# Side-chain replacements in a nanobody against a DUF5678 protein

The target was a DUF5678 domain-containing protein from Thermoplasmatales.

Target sequence: MENVALPDDVINSFKKFKNNYEAANKMYSELKDHKGEYVAIDNGKVKGYTETYEDALEKYGNIEGVFIELITDENILWIL

Starting nanobody, numbered sequentially: EVQLVESGGGLVQAGGSLRLSCVASGINVESQFLAWYRQPPGNERDWVATIGQGNTYYADSVKGRFTVSRDNAKNTLYLQMNSLEPEDTATYYCWDVLRDIWGQGTLVTVSS

Here is the predicted structure of the unmutated complex.
Amino acid sequence: MENVALPDDVINSFKKFKNNYEAANKMYSELKDHKGEYVAIDNGKVKGYTETYEDALEKYGNIEGVFIELITDENILWIL
Amino acid sequence: EVQLVESGGGLVQAGGSLRLSCVASGINVESQFLAWYRQPPGNERDWVATIGQGNTYYADSVKGRFTVSRDNAKNTLYLQMNSLEPEDTATYYCWDVLRDIWGQGTLVTVSS
């Protein structure tokens, strides 16, 4: 990240995304109960769960830097 | 382990088109901040494009000619390059912005 240049608006959007990703790492016990769903996280908090990525984008995709991810055993392990 | 593998590079004449692929493993392409960079011969890596949640961003030099997209079923990021110019000659890399993981690169040569 810091070794390459990105435009300011991309960096700002990414920093919000990264903060939400890091917050998800602290939510293992909650997220594990929603395997097979997509989670949307903003401001370090779960905004909701959806069954498809398209639904998540429709509901939450306008939130700059939102973290949306499919909850699986593999993804939960990576978040941790 | 996260891996990114670029392909689709080659020799193309000016004005031509080429589509690059970046096949991912260990992540779901659909939900990531992923970028394309290029390194012209003898020069530094230049930002080309970034795709994030609901938004796609382009360098001014490629805007209107290049398009980033994803194929979630194949877990693949694409860079569609149209109206290629000799100045587009470079090794193209995909990059997982969050994890700071790069692919090996794929060479594109645009001849006049």
């Amino acid at each position: 990240m810091e070794n390459v240049a990105l435009p300011d608006d991309v960096i700002n959007s990414f920093k919000k995304f990264k903060n939400n990703y890091e917050a998800a790492n602290k939510m293992y016990s909650e997220l594990k109960d929603h395997k097979g769903e997509y989670v949307a996280i903003d401001n370090g908090k779960v905004k909701g769960y959806t069954e498809t990525y398209e639904d998540a984008l429709e509901k939450y995709g306008n939130i700059e830097g939102v973290f949306i991810e499919l909850i699986t055993d593999e993804n939960i392990l990576w978040i941790l | 382990e996260v891996q990114l593998v670029e392909s689709g590079g080659g020799l193309v004449q000016a004005g031509g088109s080429l589509r690059l692929s970046c096949v991912a493993s260990g992540i779901n392409v659909e939900s990531q901040f992923l970028a394309w960079y290029r390194q012209p011969p003898g020069n530094e890596r230049d930002w080309v494009a970034t795709i994030g949640q609901g938004n796609t961003y382009y360098a001014d030099s490629v805007k209107g000619r290049f398009t980033v997209s994803r194929d979630n079923a194949k877990n693949t990021l694409y860079l569609q390059m149209n109206s290629l110019e000799p100045e587009d000659t470079a090794t193209y890399y995909c990059w997982d912005v969050l994890r700071d993981i790069w692919g090996q690169g794929t060479l594109v040569t645009v001849s006049s």

All structures and binding outcomes described here were predicted by computation, and none was measured.

## Round 1: G54A

The CDR2 replacement G54A left computed binding essentially unchanged. Gly54 had grazed target Leu57, and Ala54 only brushed target Gly61 and Ile63, so the added methyl group apparently contributed little. The starting design remained the current lead.

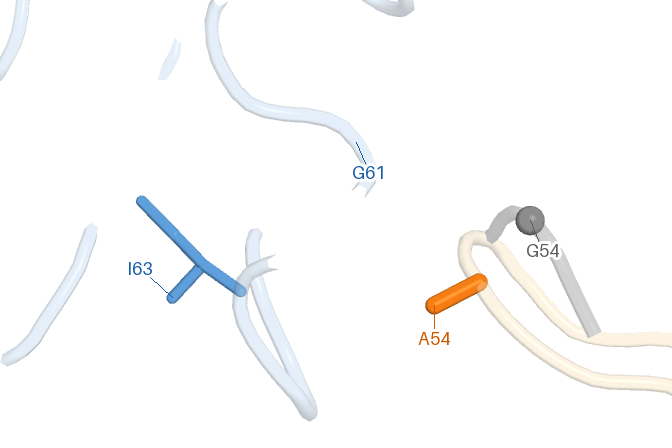
G54A beside target Gly61 and Ile63, with the old residue gray, the new one orange and target residues blue. Each close-up shows one of several predicted models, with close polar atoms joined by dashes; a bond that most other predictions lack is treated as absent in the text.

## Round 2: S31I and L98I

Combining S31I in CDR1 with L98I in CDR3 was disfavored by the calculation. Lacking a hydroxyl, Ile31 lost the serine's hydrogen bond to target Glu69. Leu98 had rested against Phe14, Lys18 and Tyr21 of a target helix, whereas the β-branched Ile98 met Phe14 and Phe17. Either change could have been responsible, and neither was kept.

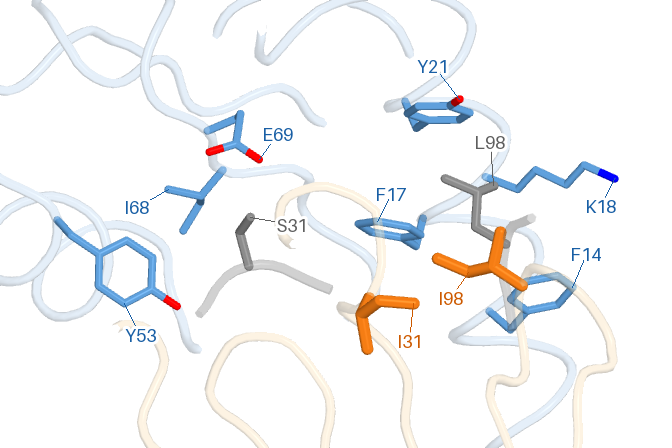
L98I and S31I among target residues including Phe14, Phe17, Lys18, Tyr21 and Glu69.

## Round 3: G26S and S31D

With G26S and S31D in CDR1, computed binding went down, and both were dropped. Ser26 lost only a marginal contact with target Trp78. Asp31 placed a negative charge beside target Glu69, where serine had made a hydrogen bond, so repulsion was a plausible cause.

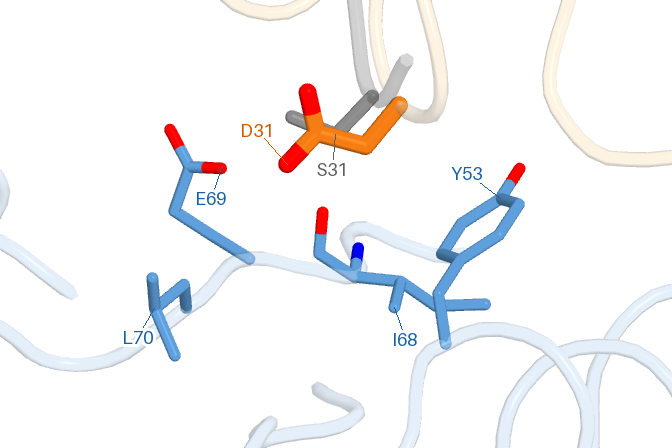
S31D with target Tyr53, Ile68, Glu69 and Leu70.

## Round 4: E30Q and Y57R

E30Q in CDR1 and Y57R in CDR2 made the nanobody more likely to bind, by the model, and entered the current lead. Gln30 gave up the glutamate's contacts with target Tyr38 but kept its packing and backbone hydrogen bond with target Tyr53. Arg57 lay against target Val10, as the tyrosine had, and added salt bridges to target Asp9 and Glu64.

Elsewhere, binder Phe33 reached target Val10, binder Arg99 hydrogen-bonded to target Tyr21, and binder Gln53 left target Phe17. Charge pairing offered a reasonable explanation, although neither replacement was tested alone.

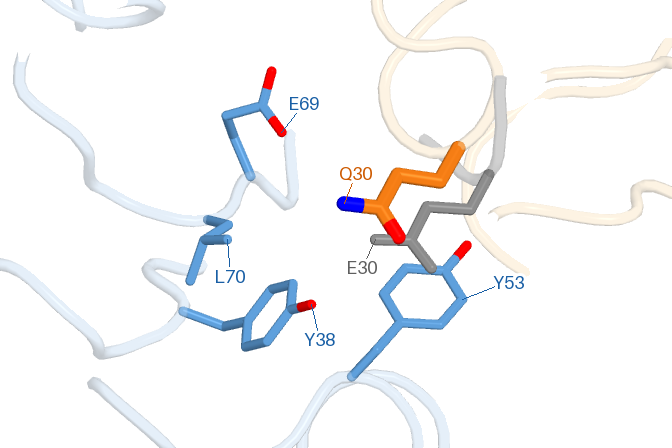
E30Q with target Tyr38, Tyr53, Glu69 and Leu70.

## Round 5: F33L

After F33L in CDR1, computed binding fell steeply, and the phenylalanine was retained. Its ring had covered Val10, Ser13, Phe14 and Phe17 on the target helix. With leucine, the complex could not be modelled reliably. The smaller aliphatic side chain may have been a poor substitute for a flat ring between aromatic neighbors.

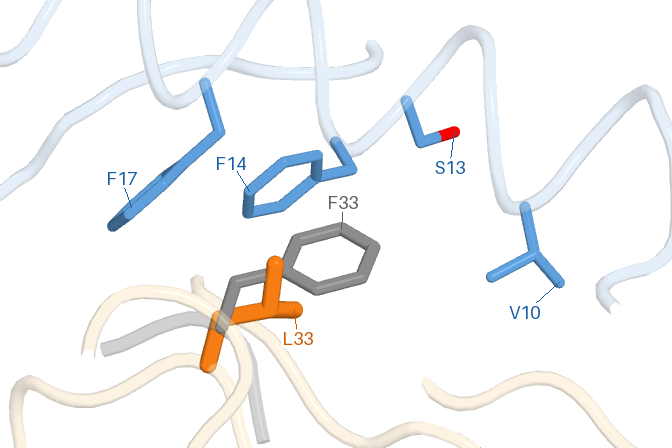
F33L with target Val10, Ser13, Phe14 and Phe17.

## Round 6: Q53G

The calculation favored Q53G in CDR2, which was carried forward. Binder Gln53 had hydrogen-bonded to target Tyr53 and touched target Val66 and Ile68. Gly53 instead formed a hydrogen bond between its main chain and that of target Gly65, while binder Arg57 gained packing against target Asp9. Removing the side chain perhaps let the two loops settle together.

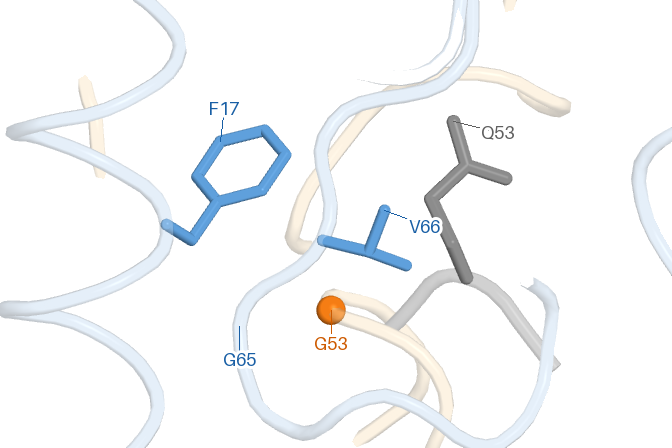
Q53G with target Phe17, Gly65 and Val66, the earlier binder superimposed on the new pose.

## Round 7: F33H and G53T

The pairing of F33H in CDR1 with G53T in CDR2 was strongly disfavored by the calculation and was discarded. No dependable binding geometry emerged. Histidine brought polarity to a largely hydrophobic patch, and threonine might have hindered the backbone bond to target Gly65, but their effects could not be separated.

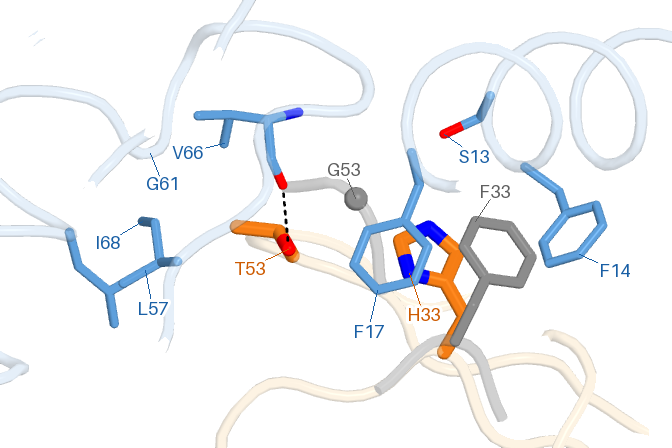
G53T and F33H among target residues including Phe14, Phe17, Val66 and Ile68.

## Round 8: S31T and R57K

S31T in CDR1 and R57K in CDR2 lowered computed binding, leaving the current lead in place. Thr31 preserved the hydrogen bond to target Glu69 and added contacts with target Tyr53 and Ile68. Lys57 kept both salt bridges but no longer packed against target Asp9, and binder Arg99 lost its bond to target Tyr21. These mixed changes did not clearly explain the decline.

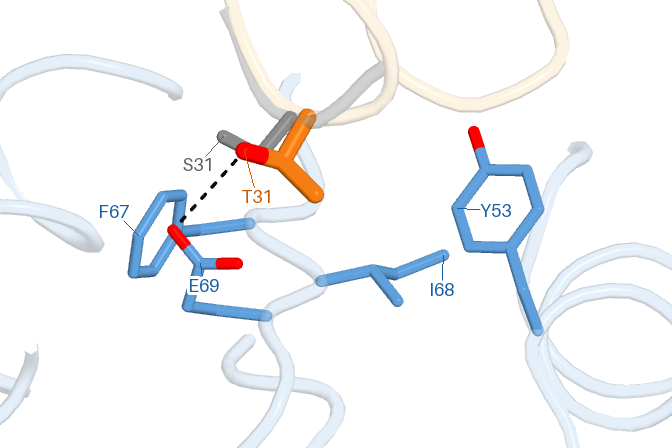
S31T with target Tyr53, Phe67, Ile68 and Glu69.

## Round 9: Q32F

By the model, Q32F in CDR1 made binding less likely, and it was not adopted. Gln32 had only skimmed target Phe17 and Glu69. Phe32 nestled against target Phe17, Tyr21 and Phe67, and binder Ser31 gained a hydrogen bond to the backbone of target Ile68. The contacts thus gave no reason for the result.

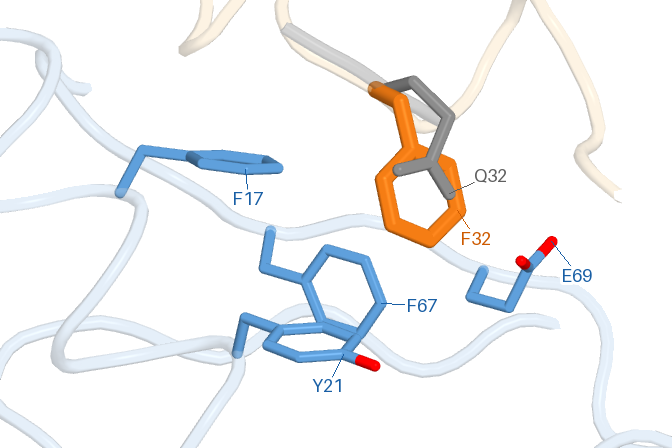
Q32F with target Phe17, Tyr21, Phe67 and Glu69.

## Round 10: N28L and G52H

When N28L in CDR1 accompanied G52H in CDR2, computed binding went up, and both joined the current lead. Leu28 surrendered the asparagine's hydrogen bond to target Asn75. Where Gly52 had scarcely reached target Ser13, His52 hydrogen-bonded to it and to the backbone of target Gly65, against which it also packed.

Binder Gly53 lost its own bond to Gly65, but binder Gly54 and Asn55 both bonded to the backbone of target Gly61, and Asn55 met target Asn62. This wider polar network probably helped, although the gain belonged to the pair.

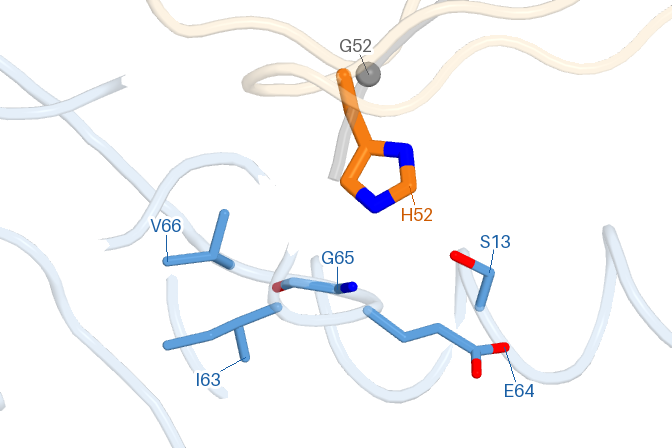
G52H with target Ser13 and the target loop from Ile63 to Val66.

## Round 11: Q32S

The CDR1 replacement Q32S was favored by the calculation and was kept. Both glutamine and serine made only glancing contact with target Phe17, leaving the improvement unexplained. Taken with Q32F, it suggested that a small side chain suited this position.

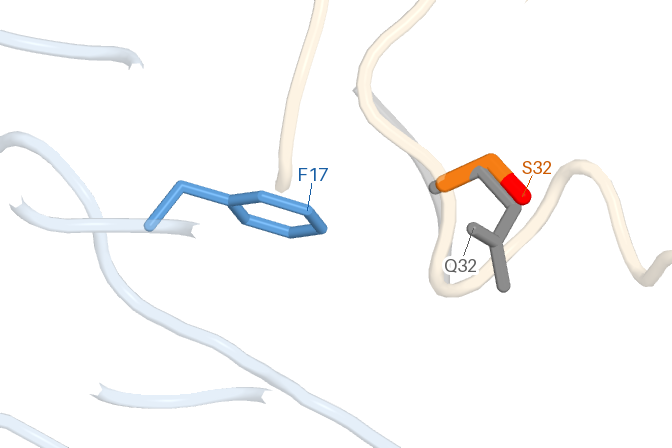
Q32S beside target Phe17.

## Round 12: G54W

G54W in CDR2 left the nanobody far less likely to bind, by the model, so glycine stayed. Trp54 retained the main-chain bond to target Gly61 and spread across target Leu57, Glu58, Gly61 and Asn62. Binder His52, however, lost a contact with target Phe17. Accommodating the bulky indole may have disturbed the seating of CDR2.

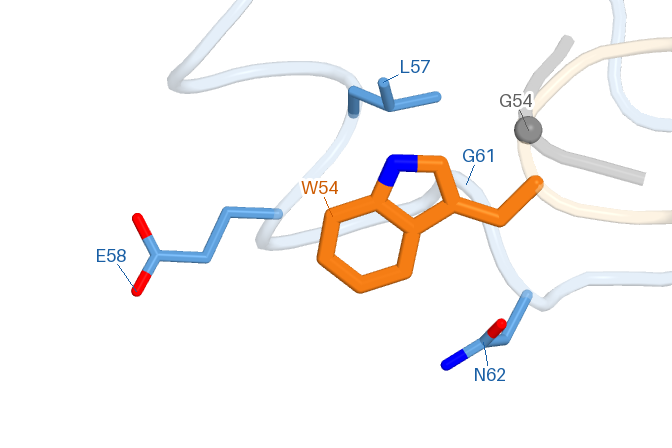
G54W with target Leu57, Glu58, Gly61 and Asn62.

## Round 13: S31K and H52L

Together, S31K in CDR1 and H52L in CDR2 sent computed binding sharply down and were rejected. The model could not place this nanobody with confidence. Leucine's side chain could not reproduce the histidine's hydrogen bonds to target Ser13 and Gly65. Lysine, although opposite in charge to target Glu69, may have been too long for the serine's site.

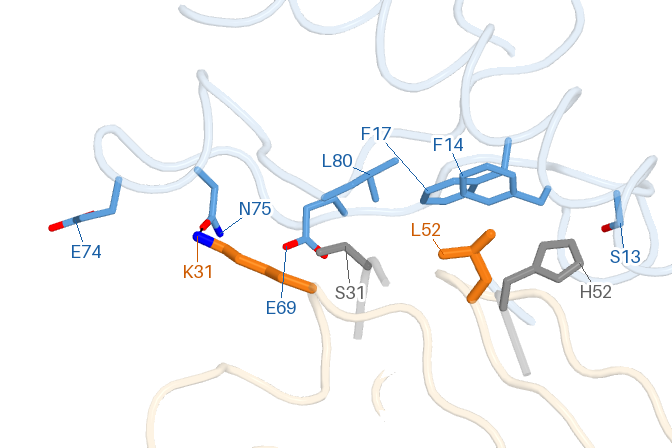
H52L and S31K among target residues including Ser13, Phe14, Phe17 and Glu69.

## Round 14: F33W

The calculation disfavored F33W in CDR1, and the current lead stood. Trp33 still covered target Val10, Phe14 and Phe17, but not Ser13. Binder Thr50 also lost target Val10, while binder His52 lost target Ser13 and Phe17. The larger ring seemed to fit at its neighbors' expense.

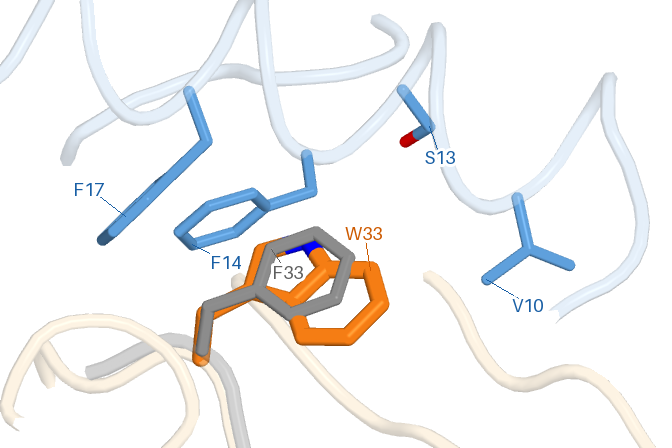
F33W with target Val10, Ser13, Phe14 and Phe17.

## Round 15: L28E and G53D

With L28E in CDR1 and G53D in CDR2, binding became less likely by the model, and neither was retained. Leu28 had rested on target Asn75 in the current lead, whereas Glu28 approached the like charge of target Glu69. Binder Gln30 lost a hydrogen bond to that same glutamate.

Asp53 bonded to target Tyr53 and touched target Val66 and Ile68, much as Gln53 once had, and binder Arg57 shifted its packing from target Asp9 to Val10. Repulsion or the return of a side chain at position 53 could have accounted for the loss.

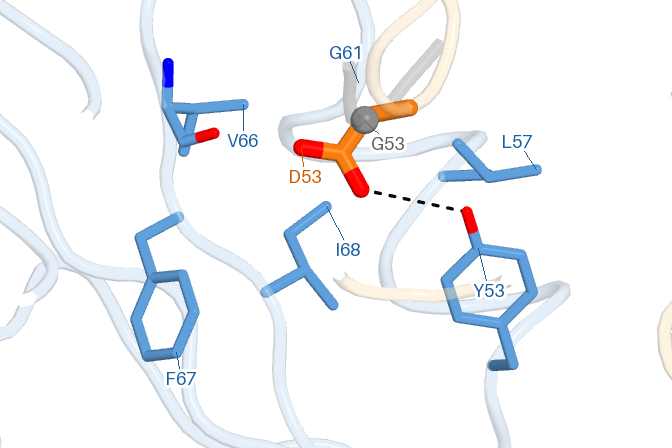
G53D among target residues including Tyr53, Val66 and Ile68.

## Round 16: F33D and N55L

F33D in CDR1 and N55L in CDR2 greatly reduced computed binding and were set aside. No trustworthy complex was obtained. Aspartate would have put a charge against the target's hydrophobic helix face, while leucine lacked the amide with which Asn55 had bonded to the backbone of target Gly61 and Ile63. Both may have contributed.

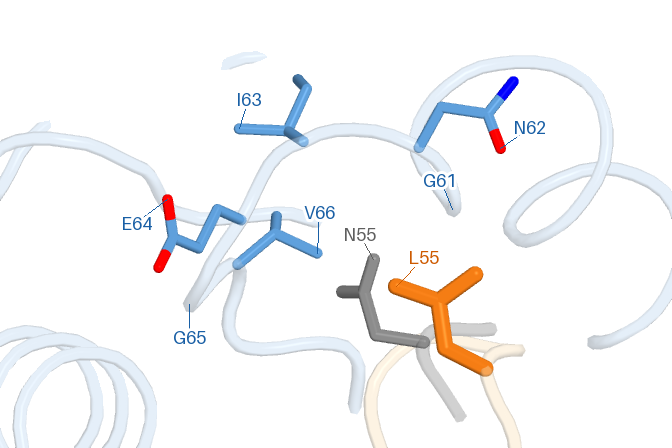
N55L beside the target loop from Gly61 to Val66.

## N28L, E30Q, Q32S, G52H, Q53G and Y57R combined

The best design was the lead established in round 11. It had a confidently predicted interface and was far more likely to bind, by the model, than the starting nanobody.

Final sequence: EVQLVESGGGLVQAGGSLRLSCVASGILVQSSFLAWYRQPPGNERDWVATIHGGNTRYADSVKGRFTVSRDNAKNTLYLQMNSLEPEDTATYYCWDVLRDIWGQGTLVTVSS

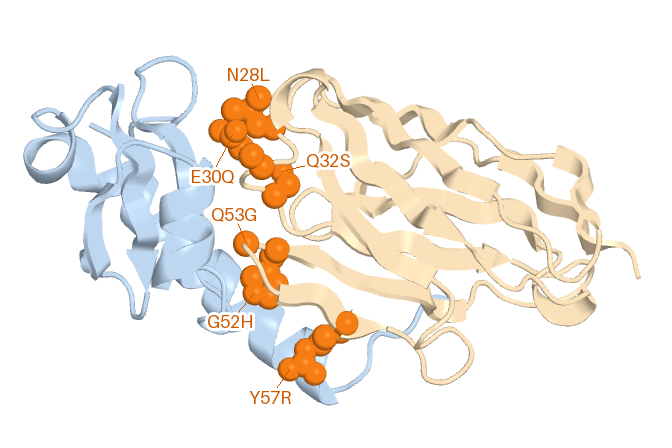
The final complex, with the target pale blue, the binder pale orange and side chains differing from the start as orange spheres.

The predictions favored a binder that covered the target's helix from Val10 to Tyr21 with hydrophobic side chains. Binder Phe33 was central and was preferred to both leucine and tryptophan, with Val97 and Leu98 alongside it. Framework residues Tyr37, Trp47 and Trp102, together with CDR3 Trp95, held the target's N-terminal segment, although these were never varied.

Around this core, the favored designs used Ser31 to hydrogen-bond to target Glu69 and Arg57 to pair with target Asp9 and Glu64. Binder His52 and Asn55 supplied polar groups to the backbone of the target's Gly61–Gly65 loop. Small residues were preferred nearby, namely glycine at binder positions 53 and 54, with alanine tolerated at 54 in the starting design, and serine at 32.

The calculations argued against bulky rings at binder positions 32 and 54, even where they added contacts. On the weaker evidence of paired replacements, they also discouraged acidic side chains near target Glu69, polar residues at binder position 33, and nonpolar substitutes for the hydrogen-bonding residues at 31, 52 and 55.